Researcher: The target is a structural protein, possibly just one domain of it. What site does our 65-residue minibinder face?

Target sequence: MYAPQTLLIQKKNRTPDGIGGFKFDFEDFTTVKGYIDLASGTDQAVNQNAFIKESTHYAIIPQYVSGITEDMELVDEQGNTYSITYVDDPMGIHHHLEIYLTFKKE

Starting binder: QRIEVPGYVIENIPLSKKGPELELEFRLKDGVPVILYARYRKARNRFSLVVIVDGETSVVRLPAQ

Folding the sequences together gives this model.
Amino acid sequence: MYAPQTLLIQKKNRTPDGIGGFKFDFEDFTTVKGYIDLASGTDQAVNQNAFIKESTHYAIIPQYVSGITEDMELVDEQGNTYSITYVDDPMGIHHHLEIYLTFKKE
Amino acid sequence: QRIEVPGYVIENIPLSKKGPELELEFRLKDGVPVILYARYRKARNRFSLVVIVDGETSVVRLPAQ
Repeated sequence: MYAPQTLLIQKKNRTPDGIGGFKFDFEDFTTVKGYIDLASGTDQAVNQNAFIKESTHYAIIPQYVSGITEDMELVDEQGNTYSITYVDDPMGIHHHLEIYLTFKKE
Repeated sequence: QRIEVPGYVIENIPLSKKGPELELEFRLKDGVPVILYARYRKARNRFSLVVIVDGETSVVRLPAQ
């Protein structure tokens, strides 16, 4: 049995800077317990979803959490940040989530 | 294929590397309900399983072959 880690979900806020550009801040949306692993190329044949195809990782959240969207980011316990590329509710039954991620290298 | 979760062993799971994810709903011998969702993950040659036994969720990874 693997222990889950605490994952921080953040939403991106943008505000005008007053001179034609924007400032970007992240705001905490929620925290969840979950599991992250590699997804590189493997799920392509199953879904044909382009967002899943380009994802580097996936997260399994063993409970349903509403409100997580693809414009948000995920931060793991090691401080790694991921863009959320797709949020899947398998079978549509609101039991758990599979969140597809692209690792941010910077 | 066989997995162990707290308090239970689930056997004869028909895992396949080919085709769509596995989605099963059944009962154990003592009537305990099970929901099982499994997908093959090529990156590490493993199955990822989400198993709900009597309302308790476990996440399991099994090596393929």

Modeller: A patch of strands and neighboring loops with aromatic, aliphatic and acidic side chains. All structures and outcomes here are computed, not measured, and may be mistaken.

Researcher: How does Tyr37→His + Arg41→Leu, in binder strand 4, fare?

Modeller: It ranks lower than the start. Originally, Tyr37 rests against target Pro90, His96 and Glu98, while Arg41 lies against target Tyr58, forms a salt bridge with Glu98 and hydrogen-bonds to Tyr100. The candidate cannot be placed reliably, and neither mutation can be blamed alone.

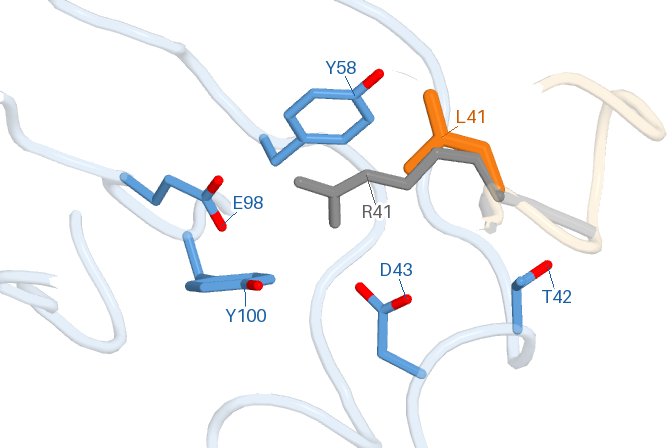
Arg41→Leu overlaid on the earlier pose near target Tyr58, Glu98 and Tyr100, with the old side chain gray, the new orange and target residues blue. Only one of the repeated predictions is pictured each time, with dashes for its possible hydrogen bonds; only those that persist from model to model count as bonds in the text.

Researcher: And Arg41→Asp alone?

Modeller: Predicted affinity decreases. No dependable pose emerges, but replacing a positive charge with a negative one beside target Glu98 plausibly turns attraction into repulsion.

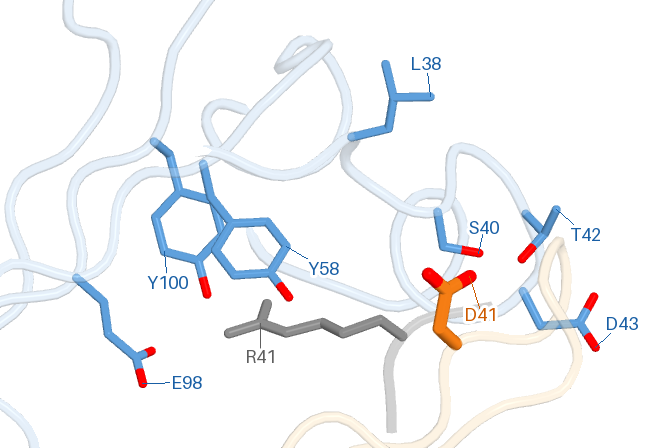
Arg41→Asp near target Tyr58, Glu98 and Tyr100.

Researcher: What about Glu23→Asn, in strand 3?

Modeller: It is predicted to be harmless, and the start remains the incumbent. Either side chain lies against target Met91, suggesting that this contact needs no charge.

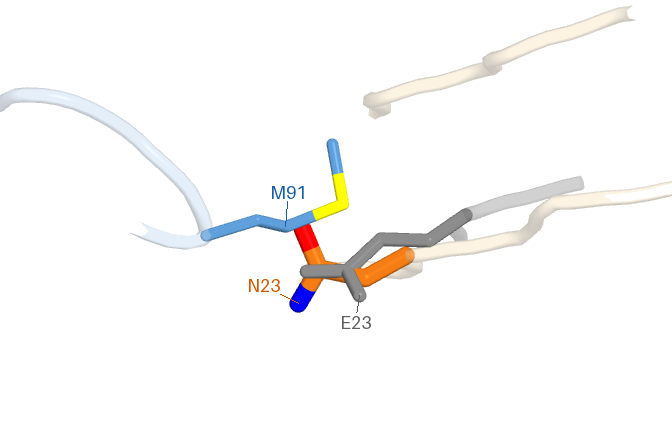
Glu23→Asn beside target Met91.

Researcher: What does Arg41→Phe do?

Modeller: The calculation disfavors it and leaves its placement uncertain. A phenyl ring could lie against target Tyr58, but cannot reproduce arginine's polar bonds to Glu98 and Tyr100, which may explain the loss.

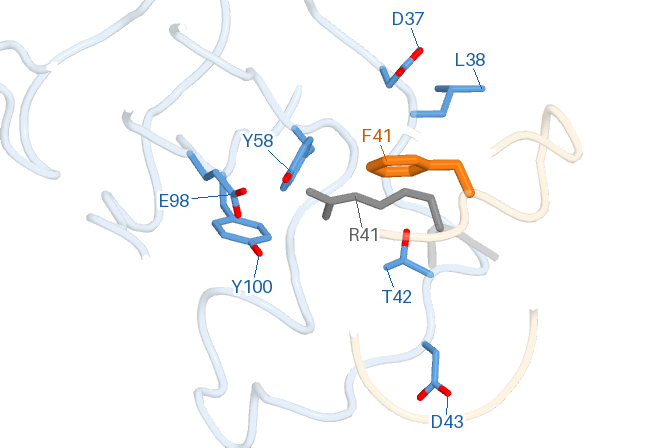
Arg41→Phe among target Tyr58, Glu98 and Tyr100.

Researcher: And Val50→Tyr, in strand 5?

Modeller: That is predicted to be damaging. Valine fits against target Ile60 and His96. Tyrosine may be too bulky for that space, though there is no trustworthy pose to confirm it.

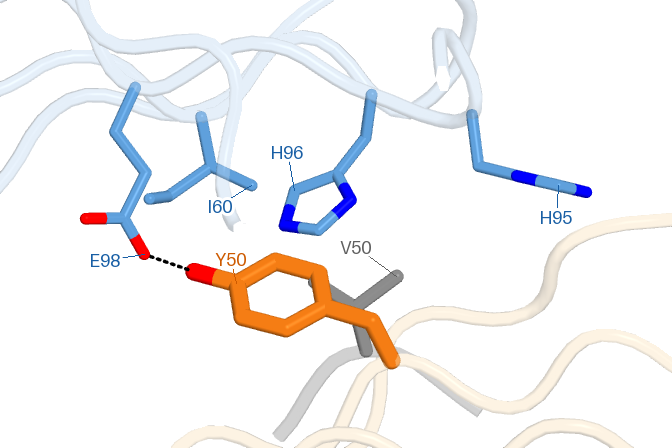
Val50→Tyr near target Ile60, His95 and His96.

Researcher: How about Glu23→Tyr?

Modeller: It ranks higher and becomes the incumbent. Tyrosine keeps the contact with target Met91 and also reaches Ile93. Its broad ring probably suits these hydrophobic loop residues better than a carboxylate does.

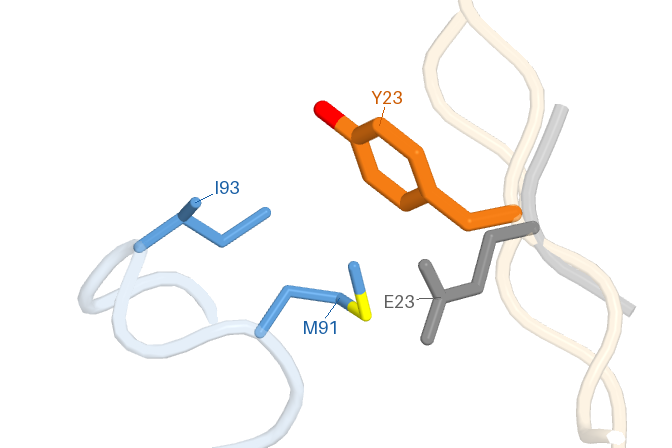
Glu23→Tyr beside target Met91 and Ile93.

Researcher: With Tyr23 in place, what about Arg39→Ser, in strand 4?

Modeller: Predicted affinity decreases. In the incumbent, Arg39 forms salt bridges with target Asp88 and Glu98 and hydrogen-bonds to Tyr100. Serine makes no lasting contact, presumably being too short to reach this acidic patch and lacking the charge to attract it.

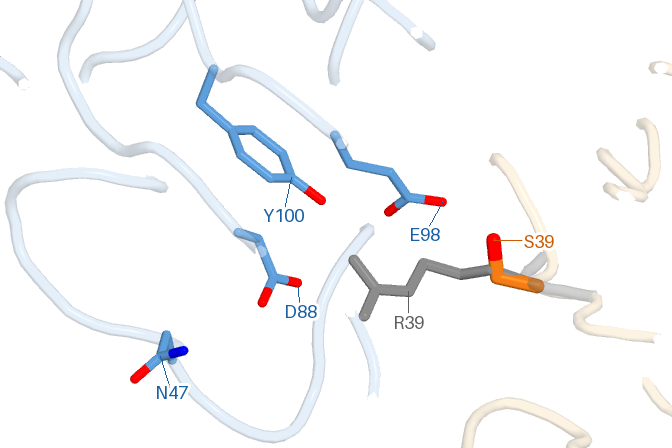
Arg39→Ser near target Asp88, Glu98 and Tyr100.

Researcher: And Glu21→Gln, in strand 3?

Modeller: It is predicted to be tolerated, but is not kept. Glutamate only grazes target Val46, and glutamine only brushes Met91, so little seems to depend on either.

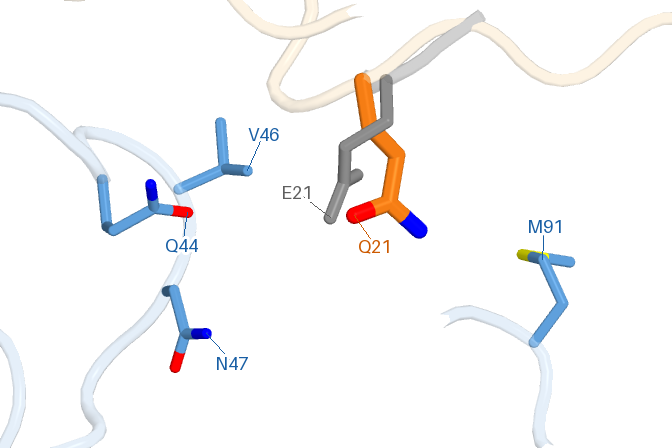
Glu21→Gln near target Val46 and Met91.

Researcher: What happens with the loop mutations Gly19→Asp + Arg44→Gln?

Modeller: The candidate ranks about level, so the incumbent stays. Position 19 has no persistent contact either way. Arg44 pairs with target Asp37 and leans on Leu38, whereas glutamine hydrogen-bonds to the Leu38 backbone. Binder Ala43 loses Leu38, while binder Ile35 and Val50 gain contacts with target His95. The new interactions may offset the lost salt bridge.

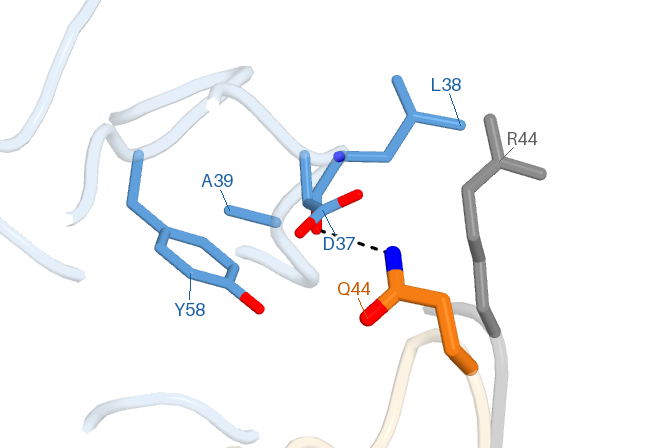
Arg44→Gln beside target Asp37 and Leu38.

Researcher: And Glu21→Asp + Arg39→Tyr?

Modeller: It ranks far lower, with no reliable placement. Losing arginine's salt bridges to target Asp88 and Glu98 seems a likelier cause than disturbing Glu21's faint contact with target Val46, but this candidate cannot separate the two.

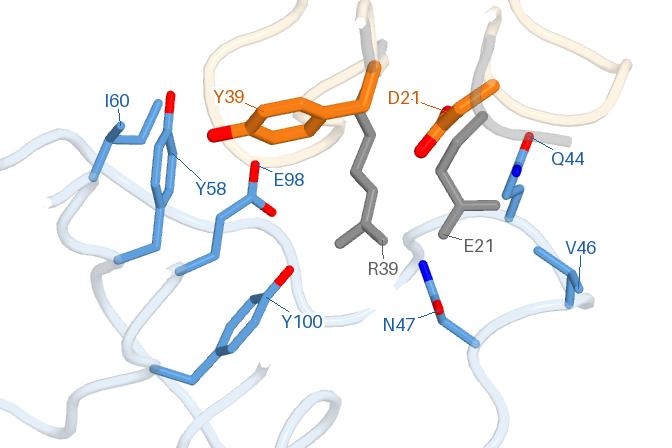
Glu21→Asp + Arg39→Tyr overlaid on the earlier pose, near target Val46, Glu98 and Tyr100.

Researcher: How does Tyr37→Ile compare?

Modeller: It is predicted to be harmless and is not carried forward. Tyrosine rests on target Pro90 and His96, while isoleucine just skims Met91, Ile93 and His96. Binder Tyr23 loses Ile93, and binder Arg39 loses its hydrogen bond to Tyr100 but settles against Glu98. New backbone hydrogen bonds from binder Lys18 and Pro20 to target Gln44 may compensate.

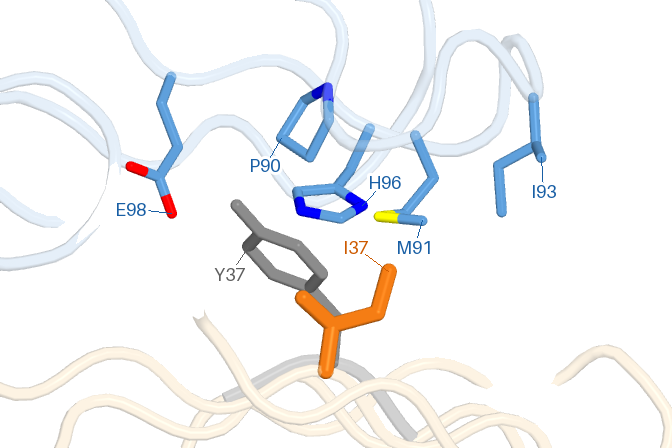
Tyr37→Ile near target Pro90, Met91, Ile93 and His96.

Researcher: What about Val59→Asn, in strand 6?

Modeller: It is disfavored by the calculation. Valine touches target Tyr35 and Ile60, whereas asparagine keeps only Tyr35. A polar amide probably suits this hydrophobic surface poorly, even though binder Val50 picks up target His95.

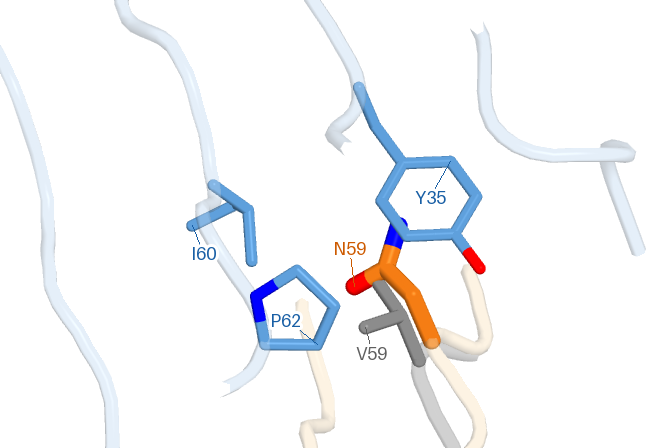
Val59→Asn beside target Tyr35, Ile60 and Pro62.

Researcher: And Arg44→Ile?

Modeller: That is predicted to be harmful. Isoleucine touches target Asp37 without a salt bridge and gives up Leu38. Binder Tyr23 also loses target Met91, although Ala43 and Val50 gain target Ser40 and His95, respectively. Since the glutamine candidate holds its rank, the position may need hydrogen bonding more than charge.

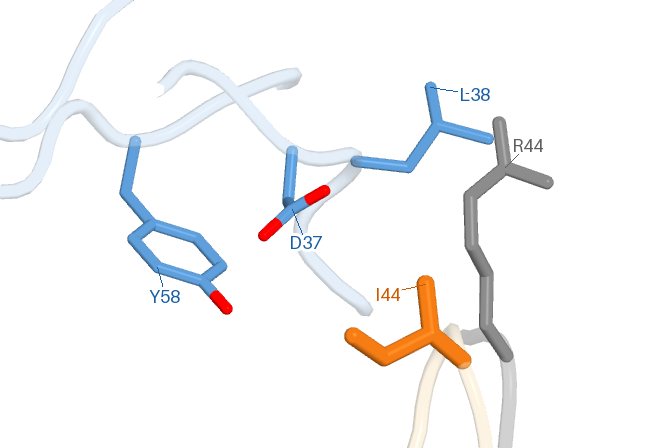
Arg44→Ile near target Asp37 and Leu38.

Researcher: What does Arg61→Phe do, in strand 6?

Modeller: Predicted affinity increases, and Phe61 joins Tyr23 in the incumbent. Arginine contacts target Tyr2 and forms a salt bridge with Asp37. Phenylalanine gives up that bridge but nestles against Tyr2, Tyr35 and Ile60, suggesting that covering this largely aromatic patch is worth more. Binder Ala43 and Val50 again gain target Ser40 and His95.

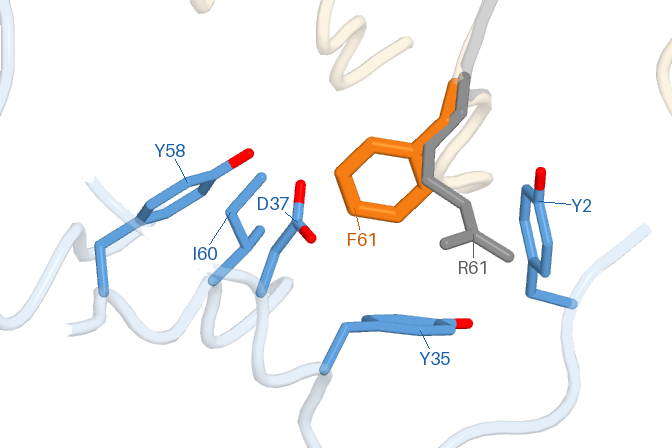
Arg61→Phe among target Tyr2, Tyr35, Asp37 and Ile60.

Researcher: And Pro20→His, in a binder loop?

Modeller: The rank is essentially unchanged, and proline stays. Neither residue engages the target consistently, which probably explains the indifference.

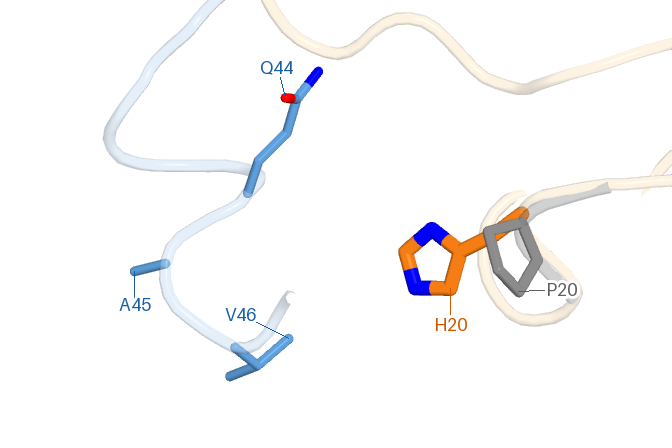
Pro20→His near target Gln44, Ala45 and Val46.

Researcher: How about Ile52→Thr + Phe61→Trp, in strands 5 and 6?

Modeller: This candidate ranks far higher, and both mutations are kept. Where isoleucine simply rests against target His95, threonine hydrogen-bonds to it. Tryptophan retains target Tyr2 and Tyr35, loses Ile60 and adds a hydrogen bond to Tyr58, which its ring NH allows. Binder Tyr37 also regains target Glu98. Either new hydrogen bond could contribute, but neither mutation can be credited alone.

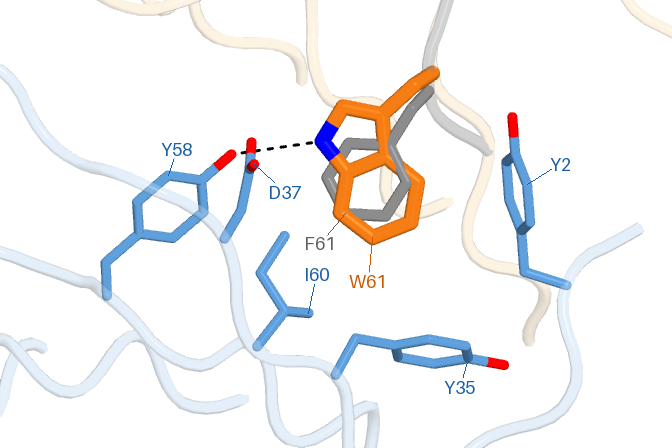
Phe61→Trp among target Tyr2, Tyr35 and Tyr58.

Researcher: And Arg41→Gly?

Modeller: It is strongly disfavored by the calculation. Glycine keeps none of arginine's interactions with target Tyr58, Glu98 and Tyr100, and may also loosen the strand. Binder Tyr37, Ala43 and Val50 lose target Glu98, Ala39 and Ile60, respectively. Trp61 gains target Asp37 and Ile60, apparently too little to compensate.

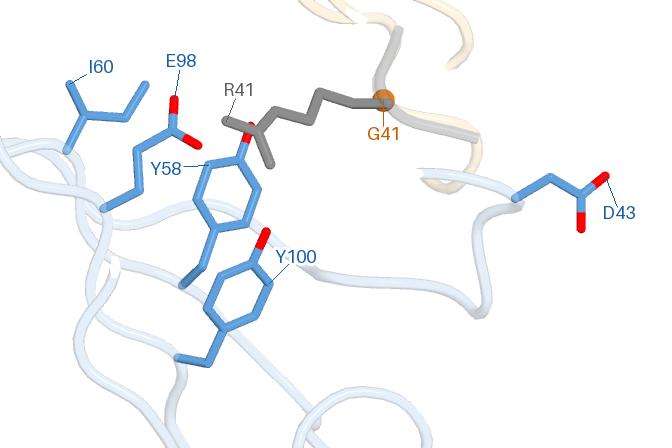
Arg41→Gly near target Tyr58, Glu98 and Tyr100.

Researcher: Which design is best overall?

Modeller: The one carrying Glu23→Tyr + Ile52→Thr + Arg61→Trp. It ranks far higher than the start, and its interface is predicted with confidence.

Final binder: QRIEVPGYVIENIPLSKKGPELYLEFRLKDGVPVILYARYRKARNRFSLVVTVDGETSVVWLPAQ

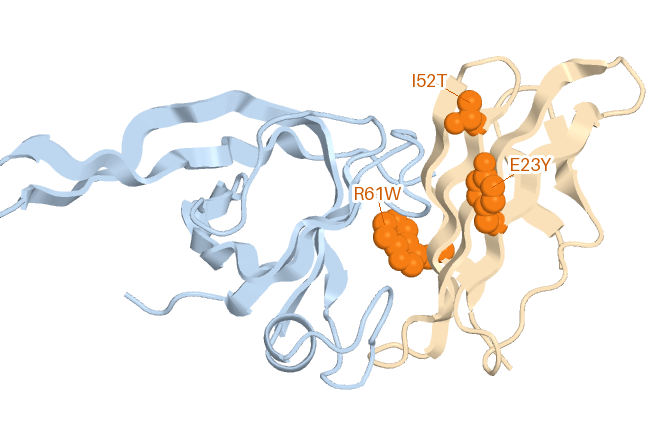
The final complex, with the target pale blue, the binder pale orange and side chains that differ from the start as orange spheres.

Researcher: So what does this target want from a binder?

Modeller: The predictions favor arginine at binder position 41, reaching target Tyr58, Glu98 and Tyr100; every candidate replacing it ranks lower. They also favor keeping Arg39, although it is not among the final model's contacts, so its role is less certain.

Around these, they favor aromatic rings on hydrophobic patches: Tyr23 against target Met91 and Ile93, and Trp61 against target Tyr2 and Tyr35, together with Thr52 hydrogen-bonding to target His95. Compact, nonpolar valines suit binder positions 50 and 59, beside target Ile60, and position 44 seems to need a polar side chain near target Asp37 and Leu38.

The calculation disfavors a bulky ring at 50, a polar amide at 59 and a purely hydrophobic side chain at 44. Binder positions 19 to 21 and 37 tolerate some substitutions, but show no predicted gain.